The target is the epsilon subunit of a bacterial F0F1 ATP synthase. The site spans several strands and a neighboring stretch of loops and short helices, mixing nonpolar side chains with charged ones, many of them acidic.

Target sequence: MSHAKAANLHLTFSTPAGSVFDDRVEAVFCKALDGHMALYKGHAPLLSVLSKGLLRLMLPGKDEPVIYETHEGILSVRPHKVKIFSTHAVLFDEDTVTDPHPSTYVW

The binder is a 118-residue nanobody, numbered sequentially along its chain rather than by an antibody scheme.

Starting sequence: QVQLVESGGGLVQPGGSLRLSCVDSRSDLDFNYNNWYRQAPGKERELVAALRISGRTKYADSVKGRFTISRDNAKNTVYLQMRDLKPEDTAVYYCNLLDPILGKPSPWGQGTQVTVSS

Predicted complex (target, then binder):
């Protein structure tokens, strides 16, 4: 019973190549033109420019987010629906970014 | 411009505990990898703990099970909880952010000294 309630926020996320994600989410974290945003159900209506960056999706019943690297796009938010269109998107693999050795920080 | 400020260090006996804090004035913690490093006298600076965007953590073998990295986004703060401290943990501790898209780390702060001695 403690985990019986499903997320009431739906995300549709697409590119010119087609649908990337179309399902329920608990939250969407993204970079918009004016800064970083956290989107939960009940967020006031919003239309904004999606900036190039990481799109982080918190899925119902999952401990780890799904993360995409996106290009610029359009972000449309309503209380129970988020729509995102980006010109390009790929799954982000945290293993491709290594922590740099401290000696390389002299830059 | 200083963007990260470390604090919480001090002198402690072996077996003691300390919690280090790293405050980010820019509020970008959950969009970057958050790292703690340390540097003992005469040694290279080494990675101690890392917190990924996903929430996954990594620790140096020498501190695994004793140190815990965490983040409080409301306070723009990354913590390093250190328990069961040993003399070999004596070092200046630094926090750092890594931009996972650019692969570019933040500038080093001044750090905070941890000294473990009997």
């Amino acid at each position: 019973m403690s985990h019986a309630k499903a997320a009431n926020l739906h995300l549709t996320f697409s590119t010119p190549a087609g649908s990337v994600f179309d399902d329920r989410v608990e939250a969407v974290f993204c970079k918009a033109l004016d800064g970083h945003m956290a989107l939960y159900k009940g967020h006031a209506p919003l239309l904004s420019v999606l900036s190039k960056g990481l799109l982080r999706l918190m899925l119902p019943g999952k401990d780890e987010p799904v993360i995409y690297e996106t290009h610029e796009g359009i972000l449309s938010v309503r209380p129970h629906k988020v729509k995102i269109f980006s010109t390009h998107a790929v799954l982000f693999d945290e293993d491709t970014v290594t922590d740099p050795h401290p000696s390389t920080y002299v830059w | 411009q200083v963007q990260l400020v470390e604090s919480g260090g001090g002198l402690v006996q072996p077996g003691g505990s300390l919690r280090l804090s790293c405050v980010d004035s820019r509020s970008d913690l959950d969009f970057n990898y958050n790292n703690w490093y340390r540097q003992a006298p005469g040694k290279e600076r080494e990675l101690v703990a890392a917190l990924r965007i996903s929430g996954r953590t990594k620790y140096a073998d020498s501190v695994k099970g004793r140190f815990t990295i965490s983040r409080d986004n409301a306070k723009n703060t990354v913590y390093l909880q250190m328990r069961d401290l040993k003399p070999e943990d004596t070092a200046v501790y630094y926090c750092n952010l890594l931009d996972p898209i650019l692969g570019k780390p933040s500038p080093w702060g001044q750090g905070t000294q941890v000294t473990v001695s009997s």

All structures, and all verdicts on whether a mutation strengthens, weakens or preserves binding, are computed rather than measured. Each round mutates the parent sequence, meaning the best design so far, and is compared with it.

Round 1 evaluates R52H in CDR2, which is predicted to hurt binding greatly. The parent's arginine lies against target E94 and forms a salt bridge with target D99. Histidine is shorter and mostly uncharged, so it probably suits this acidic patch less well, though the variant has no reliable placement to inspect.

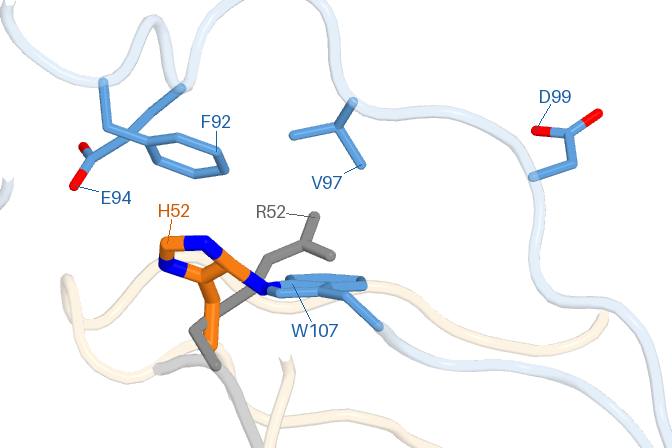
R52H near target E94, V97 and D99, with the old side chain in gray, the new one in orange and target residues in blue. Only one of the repeated predictions is pictured each time, with dashes for its possible hydrogen bonds; the text goes by what most predictions agree on, which may be fewer bonds.

In round 2, predicted binding after the CDR2 mutation I53S deteriorates sharply. The isoleucine rests on target I67 while its backbone hydrogen-bonds to target E94. The modelled complex becomes uncertain with serine, which keeps the backbone group but offers little nonpolar surface, suggesting that the contact with I67 matters.

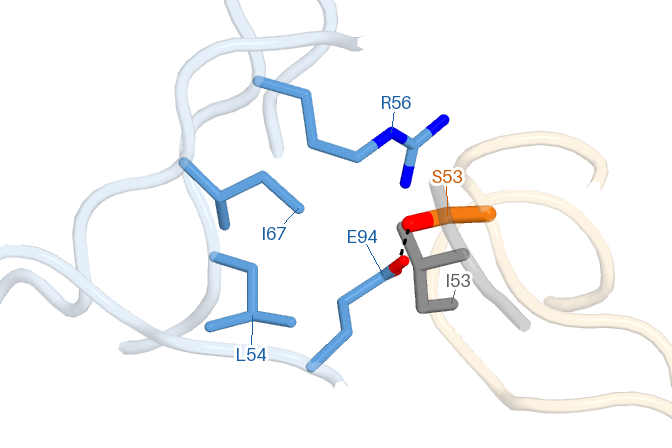
I53S beside target L54, R56, I67 and E94.

Round 3 combines N35D in CDR1 with P100Y and P105L in CDR3, and modelled recognition of the target is much poorer. In the parent, binder N35 grazes target D99, binder P100 meets target F92, and binder P105 meets target Y105. No dependable arrangement emerges for the variant. Either an acid next to D99 or the loss of loop-stiffening prolines could be responsible.

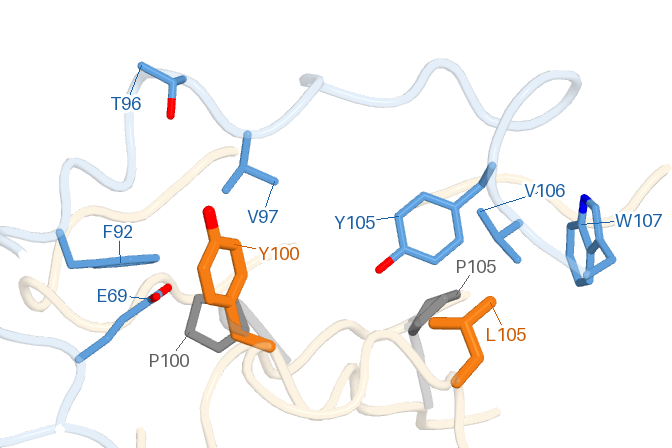
P100Y and P105L with target F92, V97, Y105 and W107.

Round 4 sets D30E in CDR1 against the parent sequence, and predicted binding is a tie. Glutamate keeps both the salt bridge and the backbone hydrogen bond to target R56, so either acid seems to serve. Small gains and losses occur elsewhere, including loss of the bridge from binder K58 to target D99. The parent keeps D30.

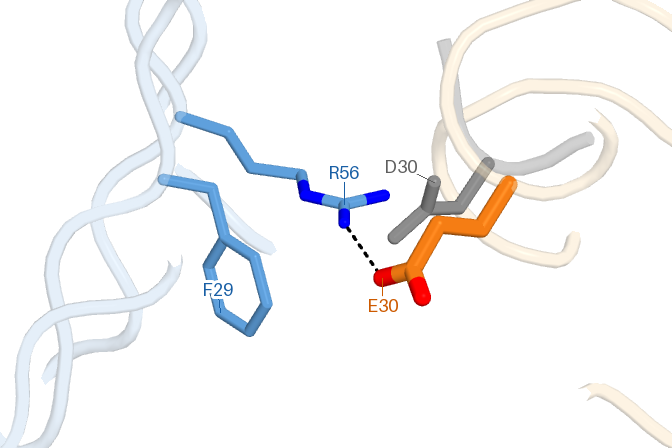
D30E beside target F29 and R56.

In round 5, the CDR3 variant I101P loses on predicted affinity. Isoleucine covers target G53 and L54, whereas the proline variant cannot be placed with confidence. Proline has less reach and restricts the backbone, and either property might pull the loop off this strand.

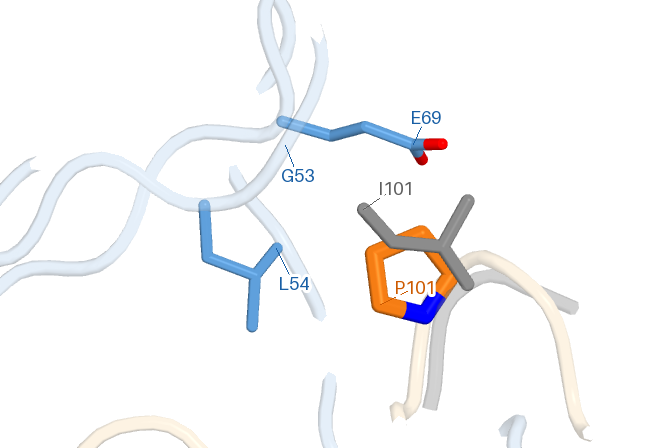
I101P near target G53, L54 and E69.

Round 6 evaluates I53L and K58Y in CDR2 with G103K in CDR3, which together are predicted to help binding. Leucine keeps the contact with target I67 and the backbone bond to target E94. Binder position 58 trades its salt bridge with target D99 for a contact with target V97, and position 103 has no lasting partner before or after. Binder P100 also gains target L54, while a few other contacts lapse. This round cannot divide the credit, and all three mutations enter the parent sequence.

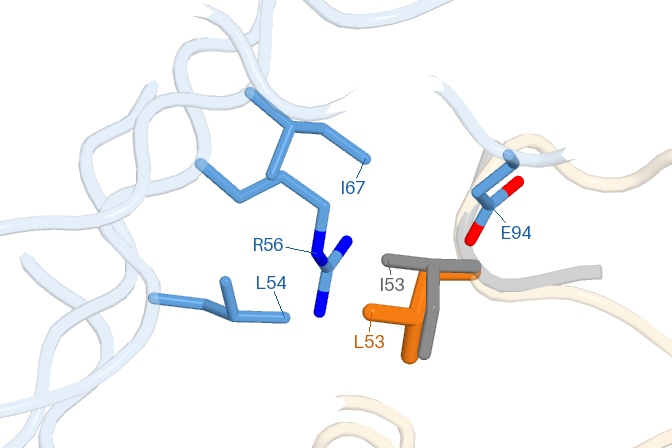
I53L among target L54, R56, I67 and E94.

In round 7, after L53W in CDR2 and P105W in CDR3, predicted binding remains comparable. Binder W53 keeps the leucine's contacts and spreads onto target L54 and R56, while binder W105 leaves target Y105 for target P100. The nanobody shifts, and its Y58 loses target V97. Broader contact brings no net gain, although one mutation could be masking the other. The parent stands.

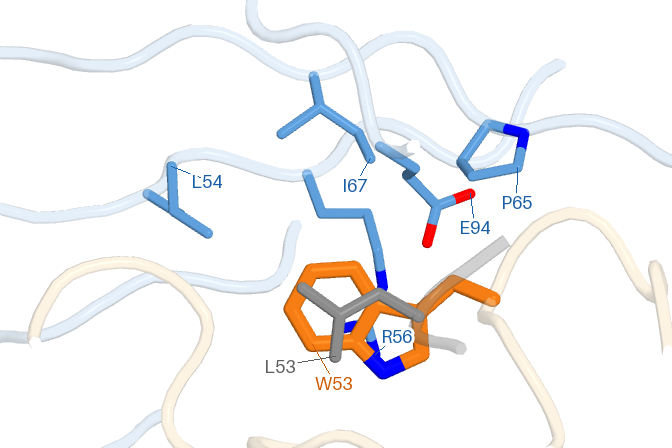
L53W among target L54, R56, P65, I67 and E94.

In the L53Y variant of round 8, modelled recognition is poorer. Tyrosine keeps target I67 and the backbone bond to target E94, and adds contact with target R56. Binder Y33 gains a hydrogen bond to E94 and takes over target V97 from binder Y58. These contacts do not explain the decline.

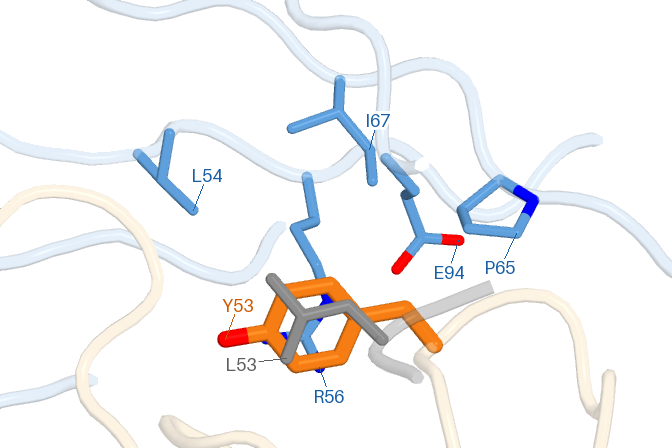
L53Y among target L54, R56, P65, I67 and E94.

Round 9 compares the reversion L53I with the parent sequence, and the predicted advantage goes to the parent. Isoleucine still reaches target I67 and E94 and also touches target R56, but binder P100 loses target L54 and binder Y58 loses target V97. This isolates one of the round 6 mutations and indicates that leucine contributes, perhaps because its branching lets neighboring loops settle better.

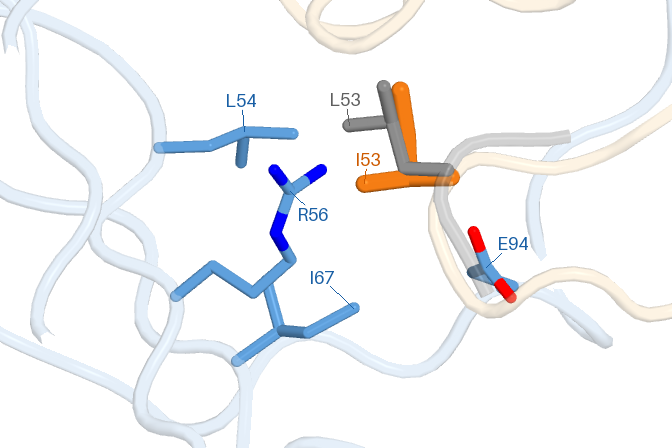
L53I beside target L54, R56, I67 and E94.

In round 10, the CDR2 variant S54I loses heavily on predicted affinity. Serine hydrogen-bonds to target E94 through both backbone and side chain. Isoleucine removes the hydroxyl and brings nonpolar bulk next to the carboxylate, a plausible reason why no trustworthy complex is found.

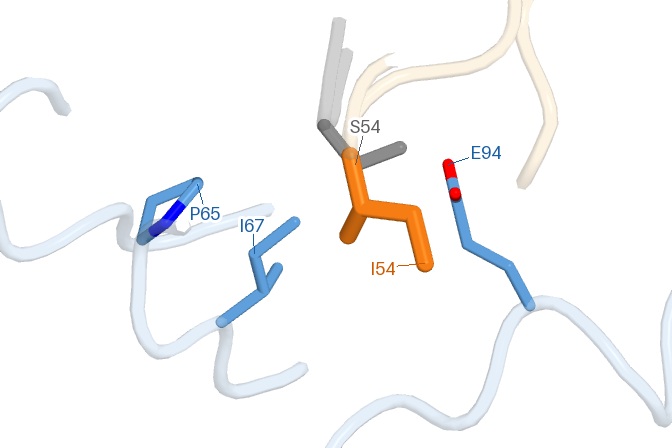
S54I near target P65, I67 and E94.

Round 11 evaluates D30G, which is predicted to hurt binding. Glycine keeps the backbone bond to target R56 but gives up the salt bridge and a contact with target F29. Binder R71 now lies close to the like-charged target R56. Since glutamate is tolerated here, the negative charge is probably what counts.

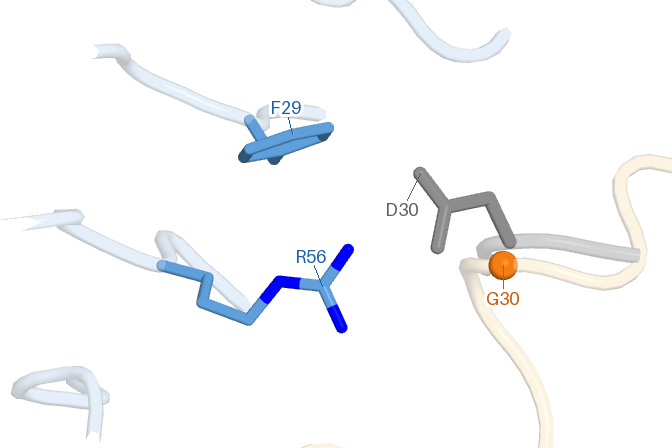
D30G beside target F29 and R56.

In round 12, predicted binding after F31T in CDR1 and L98I in CDR3 deteriorates. Phenylalanine spans target F29, H36 and M37, while threonine reaches only H36. Binder position 98 goes from brushing target Y105 to resting against it. The lost aromatic coverage is the likelier cause, but neither mutation is tested alone.

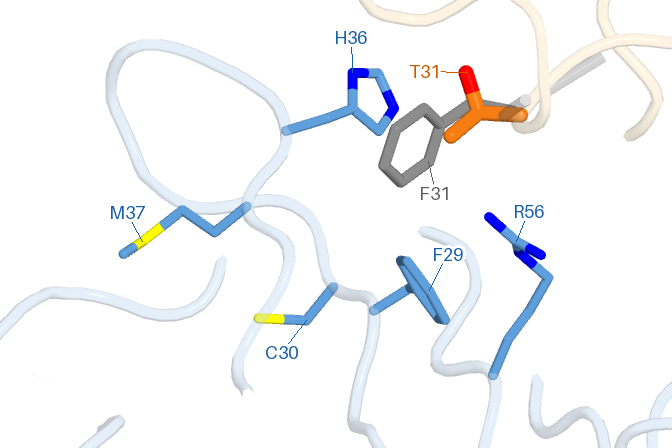
F31T near target F29, C30, H36 and M37.

Round 13 pairs Y33L in CDR1 with K103R in CDR3, and modelled recognition is poorer. Binder position 33 leaves target E94 for target V97, which the previously unengaged position 103 now touches too. Binder Y58 loses V97 and binder P100 loses target F92, although binder R52 gains a salt bridge to target D95. Leucine may be a poor substitute for a flat ring, but the arginine could share the blame.

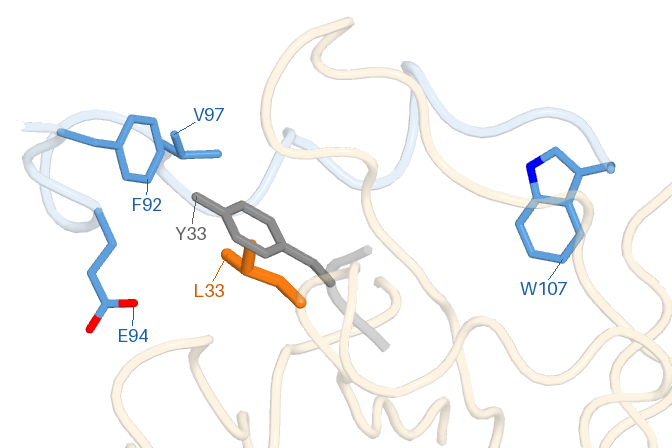
Y33L near target F92, E94, V97 and W107.

Round 14 sets Y33R, R52H and the CDR3 mutation P105N against the parent sequence, with the predicted advantage going to the parent. Binder R33 exchanges contact with target E94 for a salt bridge to target D99. Binder position 52 moves from target V97 to E94, and binder position 105 from target Y105 to target P100. The nanobody shifts, losing contacts with target P102 and E69. The decline is milder than with R52H alone in round 1, possibly because R33 restores a positive charge near D99, though the parents differ.

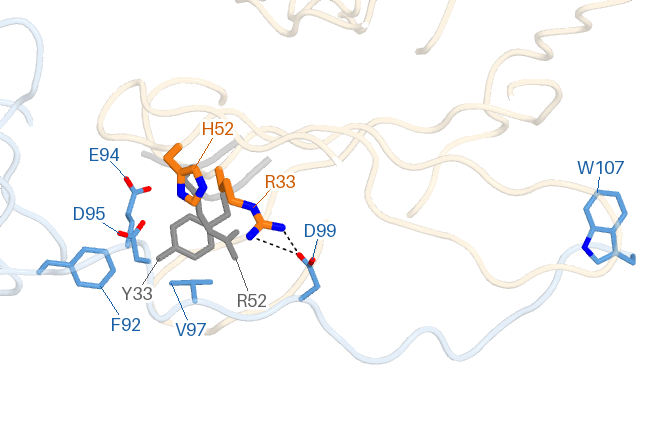
R52H and Y33R near target E94, D95, V97 and D99.

In round 15, the I101F variant wins on predicted affinity. Phenylalanine keeps the isoleucine's contacts with target G53, L54 and E69 and extends to target K52. A broad ring plausibly lies well over the flat spot that glycine leaves on a strand. Elsewhere, binder Y33 gains a hydrogen bond to target E94 and binder R56 a salt bridge to target D95. F101 joins the parent sequence.

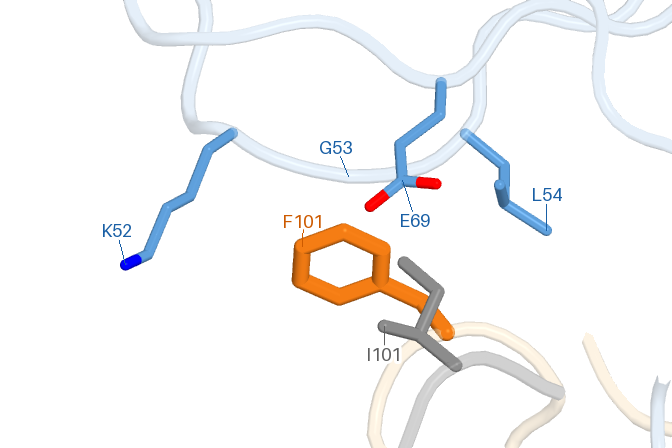
I101F over target K52, G53, L54 and E69.

Round 16 evaluates Y33F with Y58R, which together are predicted to help binding. Phenylalanine stays against target E94 and V97 without the tyrosine's hydrogen bond to E94, so that hydroxyl appears dispensable. Binder position 58 gives up a hydrogen bond to target D95 and only skims target D99. Its positive charge may suit the acidic surroundings, but the contacts do not account for the gain. Both mutations are carried forward.

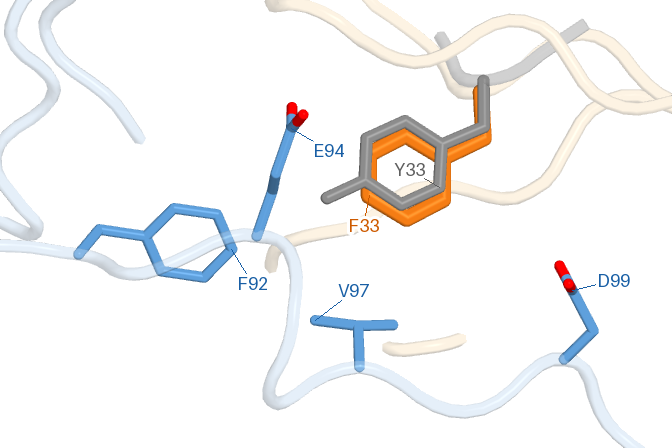
Y33F beside target F92, E94, V97 and D99.

In round 17, predicted binding after F101L deteriorates. Leucine retains target G53, L54 and E69 but falls short of target K52, much like the earlier isoleucine. This supports the inference that the ring's greater coverage matters, and F101 stays.

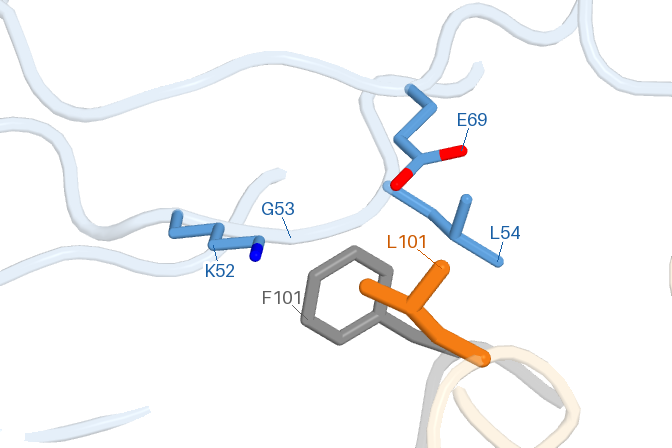
F101L over target K52, G53, L54 and E69.

Round 18 combines S54D in CDR2 with P100A and P105A in CDR3, and modelled recognition is far poorer. In the parent, binder S54 touches target E64 and hydrogen-bonds to target E94, while the prolines meet target L54 and Y105. The variant's position on the target is unresolved. Aspartate between these acids would probably be repelled, and the alanines may loosen CDR3, but the effects cannot be separated.

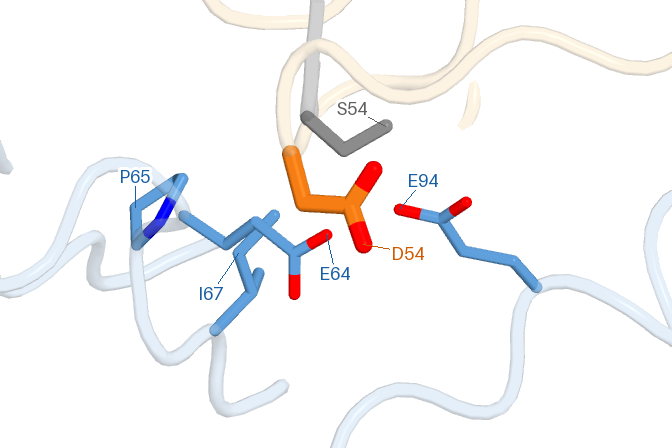
S54D near target E64, P65, I67 and E94.

The best design overall comes from round 16 and differs from the start by Y33F, I53L, K58R, I101F and G103K. It is predicted to bind far better than the starting nanobody, with a confidently modelled interface.

Final sequence: QVQLVESGGGLVQPGGSLRLSCVDSRSDLDFNFNNWYRQAPGKERELVAALRLSGRTRYADSVKGRFTISRDNAKNTVYLQMRDLKPEDTAVYYCNLLDPFLKKPSPWGQGTQVTVSS

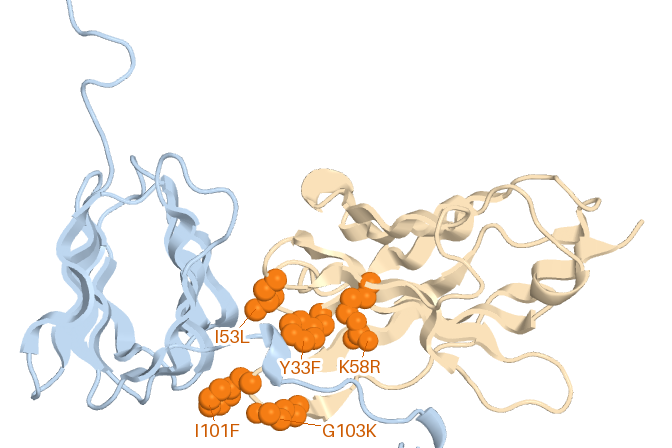
The final complex, with the target in pale blue, the binder in pale orange and the side chains that differ from the start as orange spheres.

Against this target, the predictions favor a binder that complements its charges and covers its exposed strands. The acidic patch of target E64, E94, D95 and D99 is met by arginines at binder positions 52 and 56 and by a small hydrogen-bonding serine at 54. Target R56 calls for an acid at binder position 30, either aspartate or glutamate.

For nonpolar contact, the clearest preferences are phenylalanine at binder position 101, over target K52, G53 and L54, and leucine at binder position 53, against target I67. Aromatic rings also appear favored at binder position 31, on target F29, H36 and M37, and at 33, on target E94 and V97, though that evidence comes from combined mutations. Binder framework residues Y37, R45 and W108 complete the interface around target P102, Y105 and W107.

The predictions argue against histidine at binder position 52, serine, isoleucine or tyrosine at 53, isoleucine at 54, glycine at 30, and proline or aliphatic side chains in place of the ring at 101. More tentatively, they discourage adding acids next to the acidic patch or replacing both CDR3 prolines at 100 and 105. Extra contacts alone do not reliably improve predicted binding.